# Side-chain substitutions in a nanobody designed against a betaproteobacterial DNA-binding protein

The target was a DNA-binding protein from Betaproteobacteria, or possibly one domain of it: MTTDQLAAISKNRPRLSTEELAVLLALRPQSIRKRYCQTGAYFCLRPVKLPNGRLMWPADSLEQLVEEAG

The starting binder was a 124-residue nanobody (VHH): EVQLLESGGGLVQPGGSLRLSCAASGFTSGGHLSSWVRQAPGKGPEWVSGIFEATGIIMYARSVEGRFTISRDNSKNTLYLQMNSLRAEDTAVYYCAKRTLEGGFGGGFFYAHRGQGTLVTVSS

A model of the two together, with the target as the first chain:
């Protein structure tokens, strides 16, 4: 999948689950959850916590990471 | 010790091409986001392109898409930016940066630049 294809999909998608974000970064989901537990975020990414406890990350998470927009 | 060394800048005419290099040393393997950032005179930093090293996902700023190509050579631990169809607005000092995305508890986020960057001037 090219970066252009991924970017287009991200613009039109709802927020990402922790598992989806982990796949895009080639990390284990728990690595993301641990950082969230420690800091409330994953680097510059700030999720929304649903009532059932799930975290939903920005659809444009990869763009935010590359842009240093934190 | 983490080090980044940028090179390849210069003076080029509009429509021309340049290839920038960034030699990296001292980084742990895998899990980094490698990127190019530029800063034009009187402006703030502008992200240009990045590659997520572990997945190979590549992203470009809209202003450079189709004209610039990011790549890397893992055997030399070197990041490249091929710049084609250069325009006057591409004039800037270009910096490379790497961020670690790994390291659960102790993973750090940092950018590093080697030297003062490399100047690209696009002028007639």

The site brought together target residues V23 to L27 and the C-terminal helix, whose hydrophobic L62, L65 and V66 lay among glutamates. It also took in T3, S31, R35 and the loop residues Y42 and F43. At the outset, binder L33 in CDR1, W47 in the framework, and F52, I57 and M59 in CDR2 lay against the C-terminal helix, while CDR3 reached target L27, Y42, L65 and E68. Numbering is sequential along each chain and follows no antibody scheme.

All structures and effects on binding are a prediction model's plausible estimates, and none was measured. Each mutant was made from the best design up to that point, called the working design, and compared with it.

## 1. G31N

G31N, in CDR1, scored above the starting design. The glycine had made no consistent contact, whereas the asparagine hydrogen-bonded to the backbone of target L25 and A26. There a helix gives way to a loop, which often leaves main-chain groups free to pair with a short amide side chain. These bonds probably explained the gain, and G31N was carried forward.

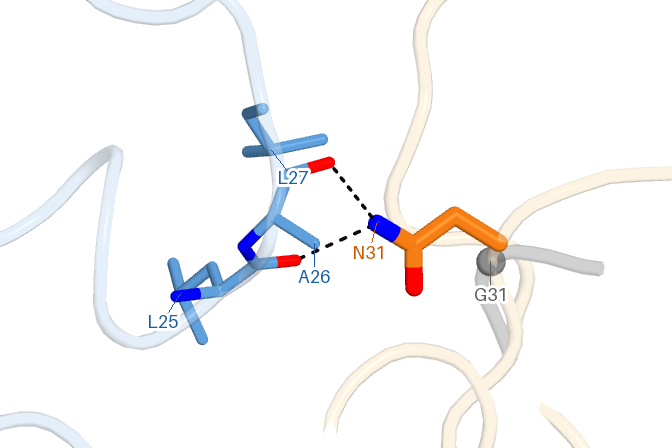
G31N beside target L25, A26 and L27, with the old residue in gray, the new side chain in orange and the target's residues in blue. The close-ups each come from a single predicted structure, whose polar contacts are dashed; some don't hold up in repeat predictions, and the text doesn't count them.

## 2. T55F

The CDR2 substitution T55F ranked far worse than the working design and was dropped. The threonine had rested against target L25 and A26, but with phenylalanine the model could not place the binder reliably. A likely reading is that this spot had room for a small side chain but not for an aromatic ring.

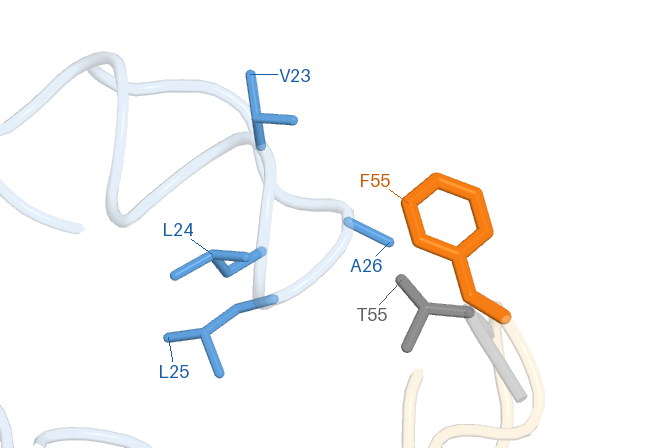
T55F with target residues V23 to A26.

## 3. L33F

By the model, L33F made the nanobody much less likely to bind. This CDR1 leucine had sat against target L65 and V66, and the mutant yielded no dependable complex. Both side chains are hydrophobic, so the loss suggested a requirement of size and shape that a flat, rigid ring failed to meet. The leucine stayed.

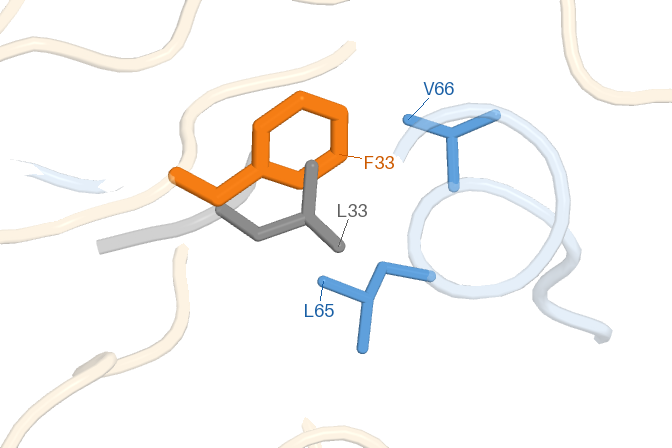
L33F next to target L65 and V66.

## 4. F52L/G56R/R99N

The triple mutant F52L/G56R/R99N underperformed badly in silico and was set aside. In the working design, binder F52 had bridged target L25, L62, L65 and V66, and G56 had only grazed M1. Binder R99, initially bonded to the backbone of target L65, by now lay against F43 and formed a salt bridge with E68.

The mutant's placement was uncertain. Reduced hydrophobic coverage, a bulky residue replacing a loop glycine and a lost charge pair were all possible causes, which this mutant could not separate.

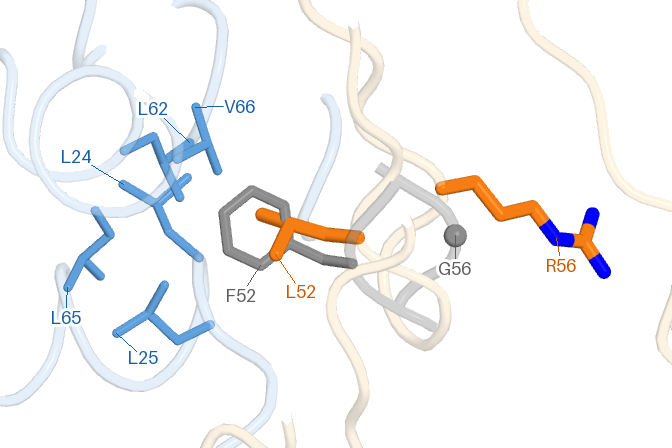
F52L and G56R with target L24, L25, L62, L65 and V66.

## 5. A54R/I58F/L101S

A54R/I58F/L101S scored far below the working design and was not kept. In CDR2, A54 had brushed target A26 and I58 had had no regular partner, while L101 in CDR3 had hydrogen-bonded to target Y42 through its own backbone. No trustworthy complex emerged. The old contacts explained little, since serine could in principle make the same backbone bond; crowding or altered loop shapes may have been responsible.

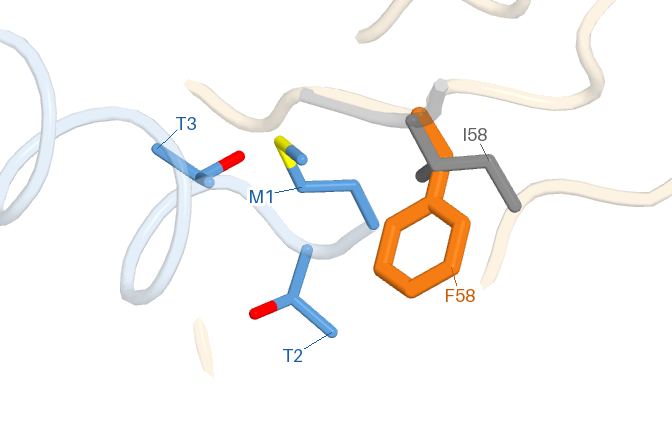
I58F near target M1, T2 and T3, with the mutant superimposed on the earlier design's pose.

## 6. T100D

With T100D in CDR3, the nanobody ranked better and became the new working design. Threonine and aspartate alike made only glancing contact with target F43, so the contacts did not account for the improvement. An effect on loop conformation or overall charge was conceivable.

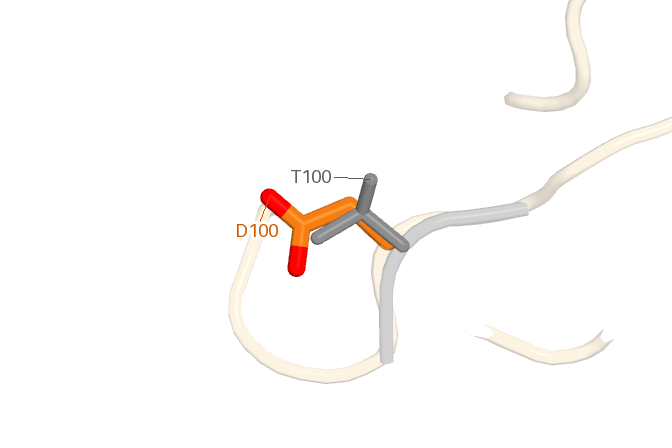
T100D, with no target residue near enough to be drawn.

## 7. N31W/L33T/T55W

The model judged N31W/L33T/T55W far less likely to bind, and the working design stood. Binder N31 had bonded to the backbone of target L25 and A26, and L33 had covered L65 and V66. Binder T55 had touched L25 and A26 while bonding to the backbone of L24.

The mutant found no well-defined position on the target. It put two tryptophans where small polar residues had approached the main chain, and shortened a hydrophobic contact. The result agreed with T55F, although no single substitution could be blamed.

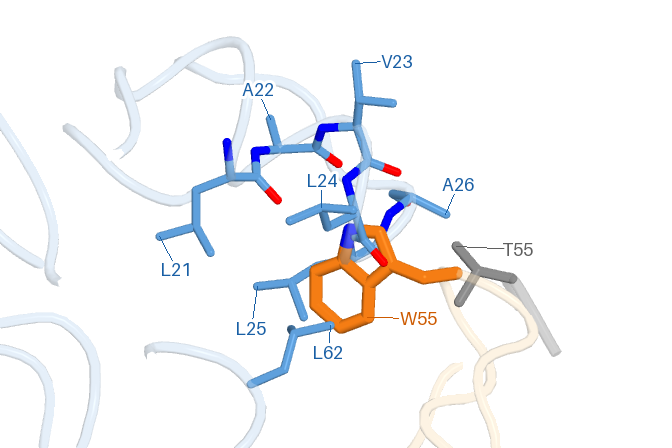
T55W overlaid on the earlier design's pose, with target L21 to A26 and L62.

## 8. F110K

F110K ranked about level with the working design and was not adopted. Neither phenylalanine nor lysine at this CDR3 position held a lasting contact with the target. The added positive charge thus found no steady partner among the target's glutamates, and the ring appeared dispensable.

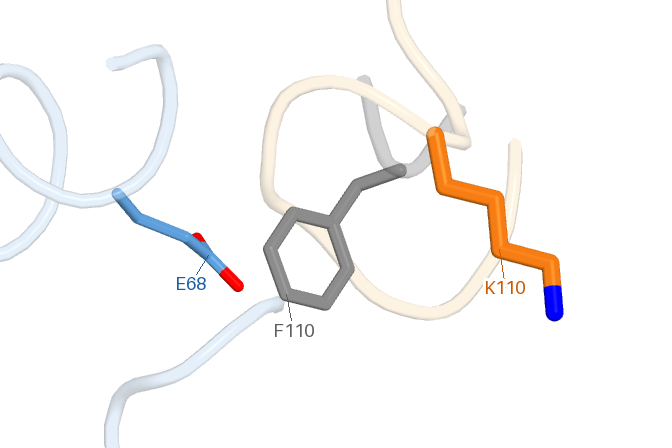
F110K and target E68.

## 9. F109Y

The neighbouring substitution F109Y left the ranking essentially unchanged, so F109 was retained. Neither ring engaged the target consistently. Contacts did appear elsewhere: binder W47 met target T3, M59 met L6, and Y60 formed a main-chain hydrogen bond with the backbone of T3. These additions to the modelled interface brought no evident advantage.

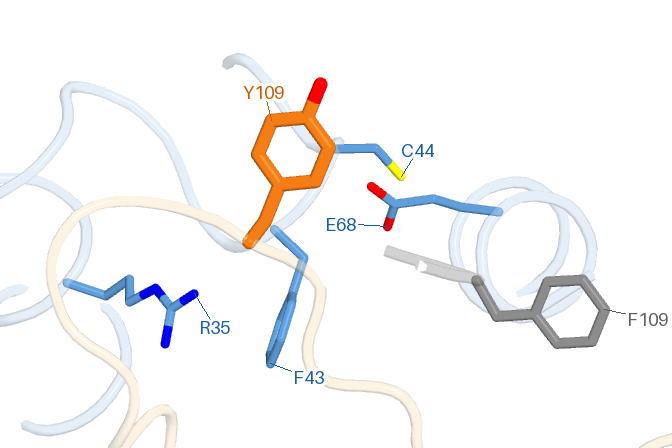
F109Y with target R35, F43, C44 and E68, the old binder superimposed on the new pose.

## 10. F52Y/M59Y/F105G

F52Y/M59Y/F105G outperformed the working design in silico, and all three substitutions were carried forward. Binder Y52 still lay against target L25, L62 and V66, though no longer L65, and added hydrogen bonds to the backbone of L62 and V66. Tyrosine can do this because it keeps the aromatic ring while offering a hydroxyl. Binder Y59 covered L62, E63 and V66, as the methionine had.

In CDR3, F105 had scarcely reached target R35, whereas the backbone of G105 hydrogen-bonded to it, perhaps because glycine let the loop approach more closely. Elsewhere, binder W47 gained a hydrogen bond to the backbone of target V66, and T55 lost its bond to L24 and its contact with L25. The new bonds plausibly outweighed these losses, but the credit belonged to the set as a whole.

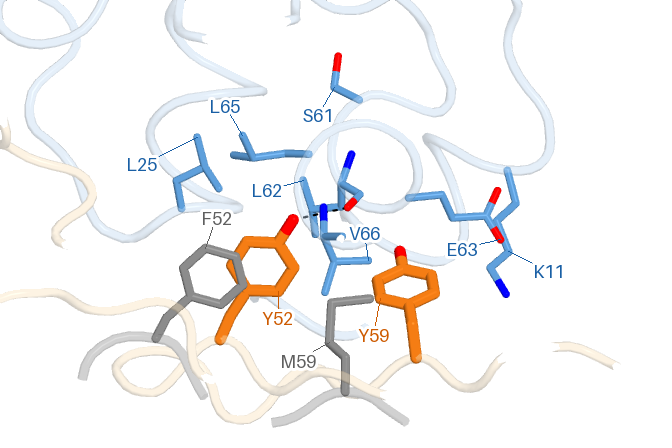
F52Y and M59Y with target residues including L25, L62, E63, L65 and V66.

## 11. N31W/Y59M/G105V

N31W/Y59M/G105V fell far below the new working design and was discarded. Binder N31 had bonded to the backbone of target L25 and A26, Y59 had covered L62, E63 and V66, and G105 had bonded to R35. The mutant could not be positioned with any assurance.

Tryptophan could hardly mimic the small amide, and valine may have restricted the CDR3 backbone. However, earlier designs had accommodated both M59 and a bulky F105. That directed suspicion towards N31W, which was never tested alone.

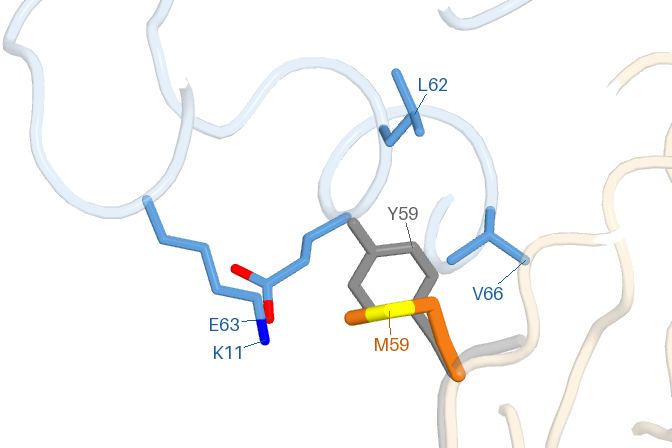
Y59M with target K11, L62, E63 and V66, the mutant placed on the earlier design's pose.

## 12. T55W/Y59M/G104E

A steep drop in rank followed T55W/Y59M/G104E, and none of the three was kept. Binder T55 had by this stage been resting on target T3, Y59 had lain along the C-terminal helix, and G104 had only skimmed R35. The model offered no credible complex, so there was no sign that the glutamate paired with that arginine. Every mutant with a large aromatic residue at position 55 fared poorly, but here the other two substitutions may also have contributed.

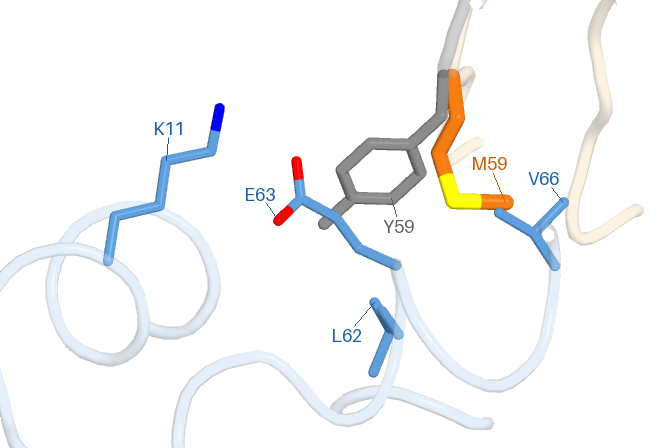
Y59M superimposed on the earlier design's pose, beside target K11, L62, E63 and V66.

## 13. I57L/R99I/G107I

I57L/R99I/G107I was much less likely to bind, by the model, and was rejected. Binder I57 had touched target L62, R99 had engaged F43 and E68, and G107 had lacked a stable contact. The mutant's binding geometry was unresolved. Removal of the salt bridge was the most obvious chemical loss, though a change of branching at 57 or a stiffer loop at 107 could also have mattered.

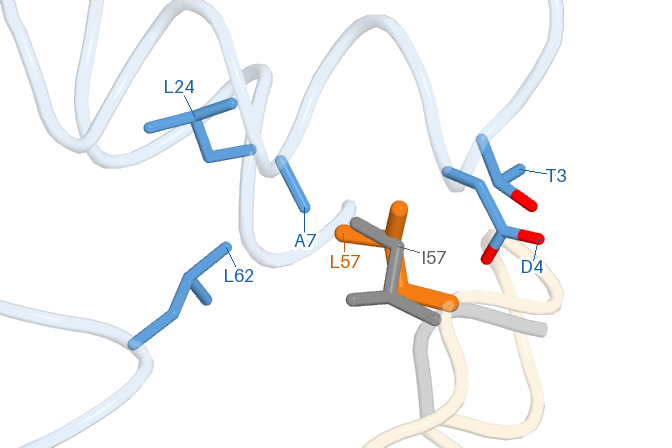
I57L with target T3, D4, A7, L24 and L62.

## 14. R99I

On its own, R99I ranked far worse than the working design, which kept its arginine. R99 had lain against target F43 while pairing with E68, and without it no reliable complex was predicted. Isoleucine is shorter and uncharged, so it presumably lacked both the reach and the electrostatic complement for this spot. This substitution was enough to produce a loss like that of mutant 13, and the same reasoning fitted R99N in mutant 4.

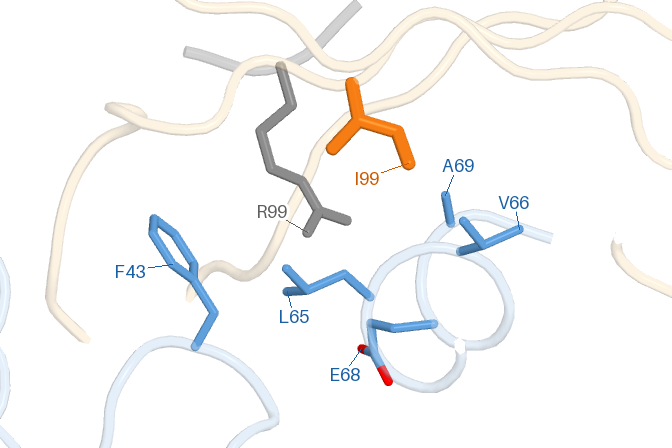
R99I among target F43, L65, V66, E68 and A69.

## 15. F109G

F109G scored on a par with the working design and was not taken up. Binder F109 had by now made marginal contact with target E68 and A69. The glycine made no steady contact, and framework V37 lost its contact with target A69. Together with F109Y, this suggested that the side chain at 109 contributed little.

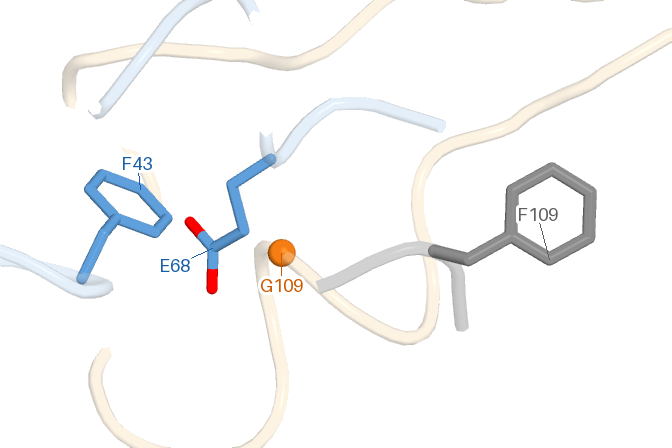
F109G with target F43 and E68, the old binder overlaid on the new pose.

## 16. E102V

In silico, E102V underperformed by a wide margin, and the glutamate was retained. This CDR3 residue had rested on target L27 and hydrogen-bonded to S31, whereas the valine mutant had no convincing placement. Glutamate offers a nonpolar stem and a polar tip. Valine has neither its length nor a side-chain hydrogen-bonding group, which may explain the loss.

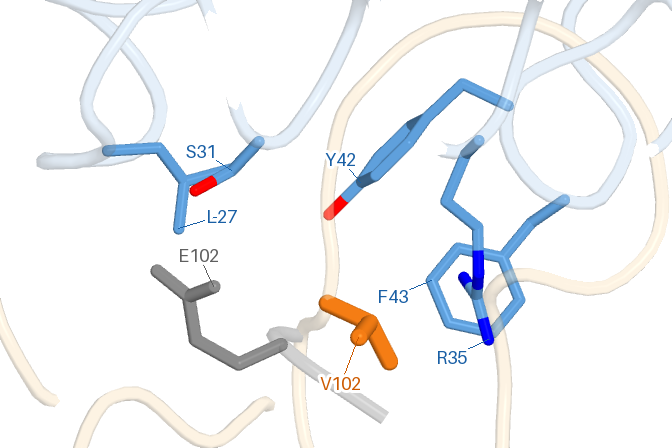
E102V on the earlier design's pose, with target L27, S31, R35, Y42 and F43.

## The final design and the target's preferences

The best design overall was mutant 10, which carried G31N/F52Y/M59Y/T100D/F105G relative to the start. It ranked far better than the starting design, and its interface was predicted with moderate confidence.

Its sequence was: EVQLLESGGGLVQPGGSLRLSCAASGFTSGNHLSSWVRQAPGKGPEWVSGIYEATGIIYYARSVEGRFTISRDNSKNTLYLQMNSLRAEDTAVYYCAKRDLEGGGGGGFFYAHRGQGTLVTVSS

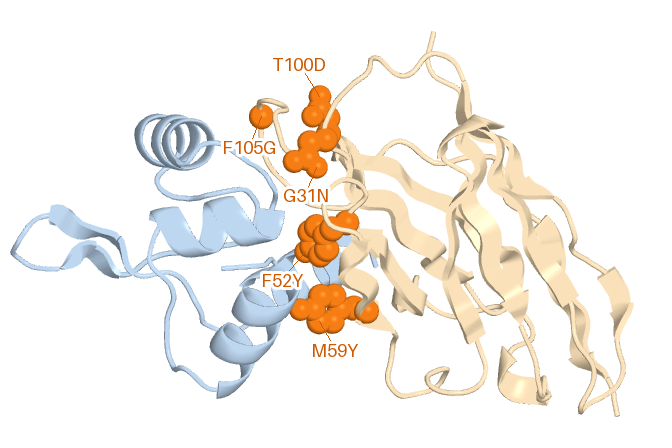
The whole final complex, with the target in pale blue, the binder in pale orange and the side chains that differ from the start as orange spheres.

The predictions favored a closely fitted hydrophobic surface over target L25, L62, L65 and V66, supplied by binder L33, W47, Y52, I57 and Y59, with W47 and Y52 also bonding to the helix backbone. Around this core they favored specific polar partners: asparagine at 31 for the backbone of target L25 and A26, arginine at 99 for F43 and E68, and glutamate at 102 for L27 and S31. The CDR3 backbone completed the interface, meeting target Y42 through L101 and R35 through G103 and G105. Aspartate was preferred to threonine at 100 for no evident reason, while Y52, Y59 and G105 were supported only as a group.

Binder positions 109 and 110 tolerated the substitutions tried. The clearest things to avoid, by the model, were a bulky ring at 33 or 55 and a branched hydrophobic residue in place of R99 or E102. Tryptophan at 31 was also suspect, though only on the evidence of combined mutants.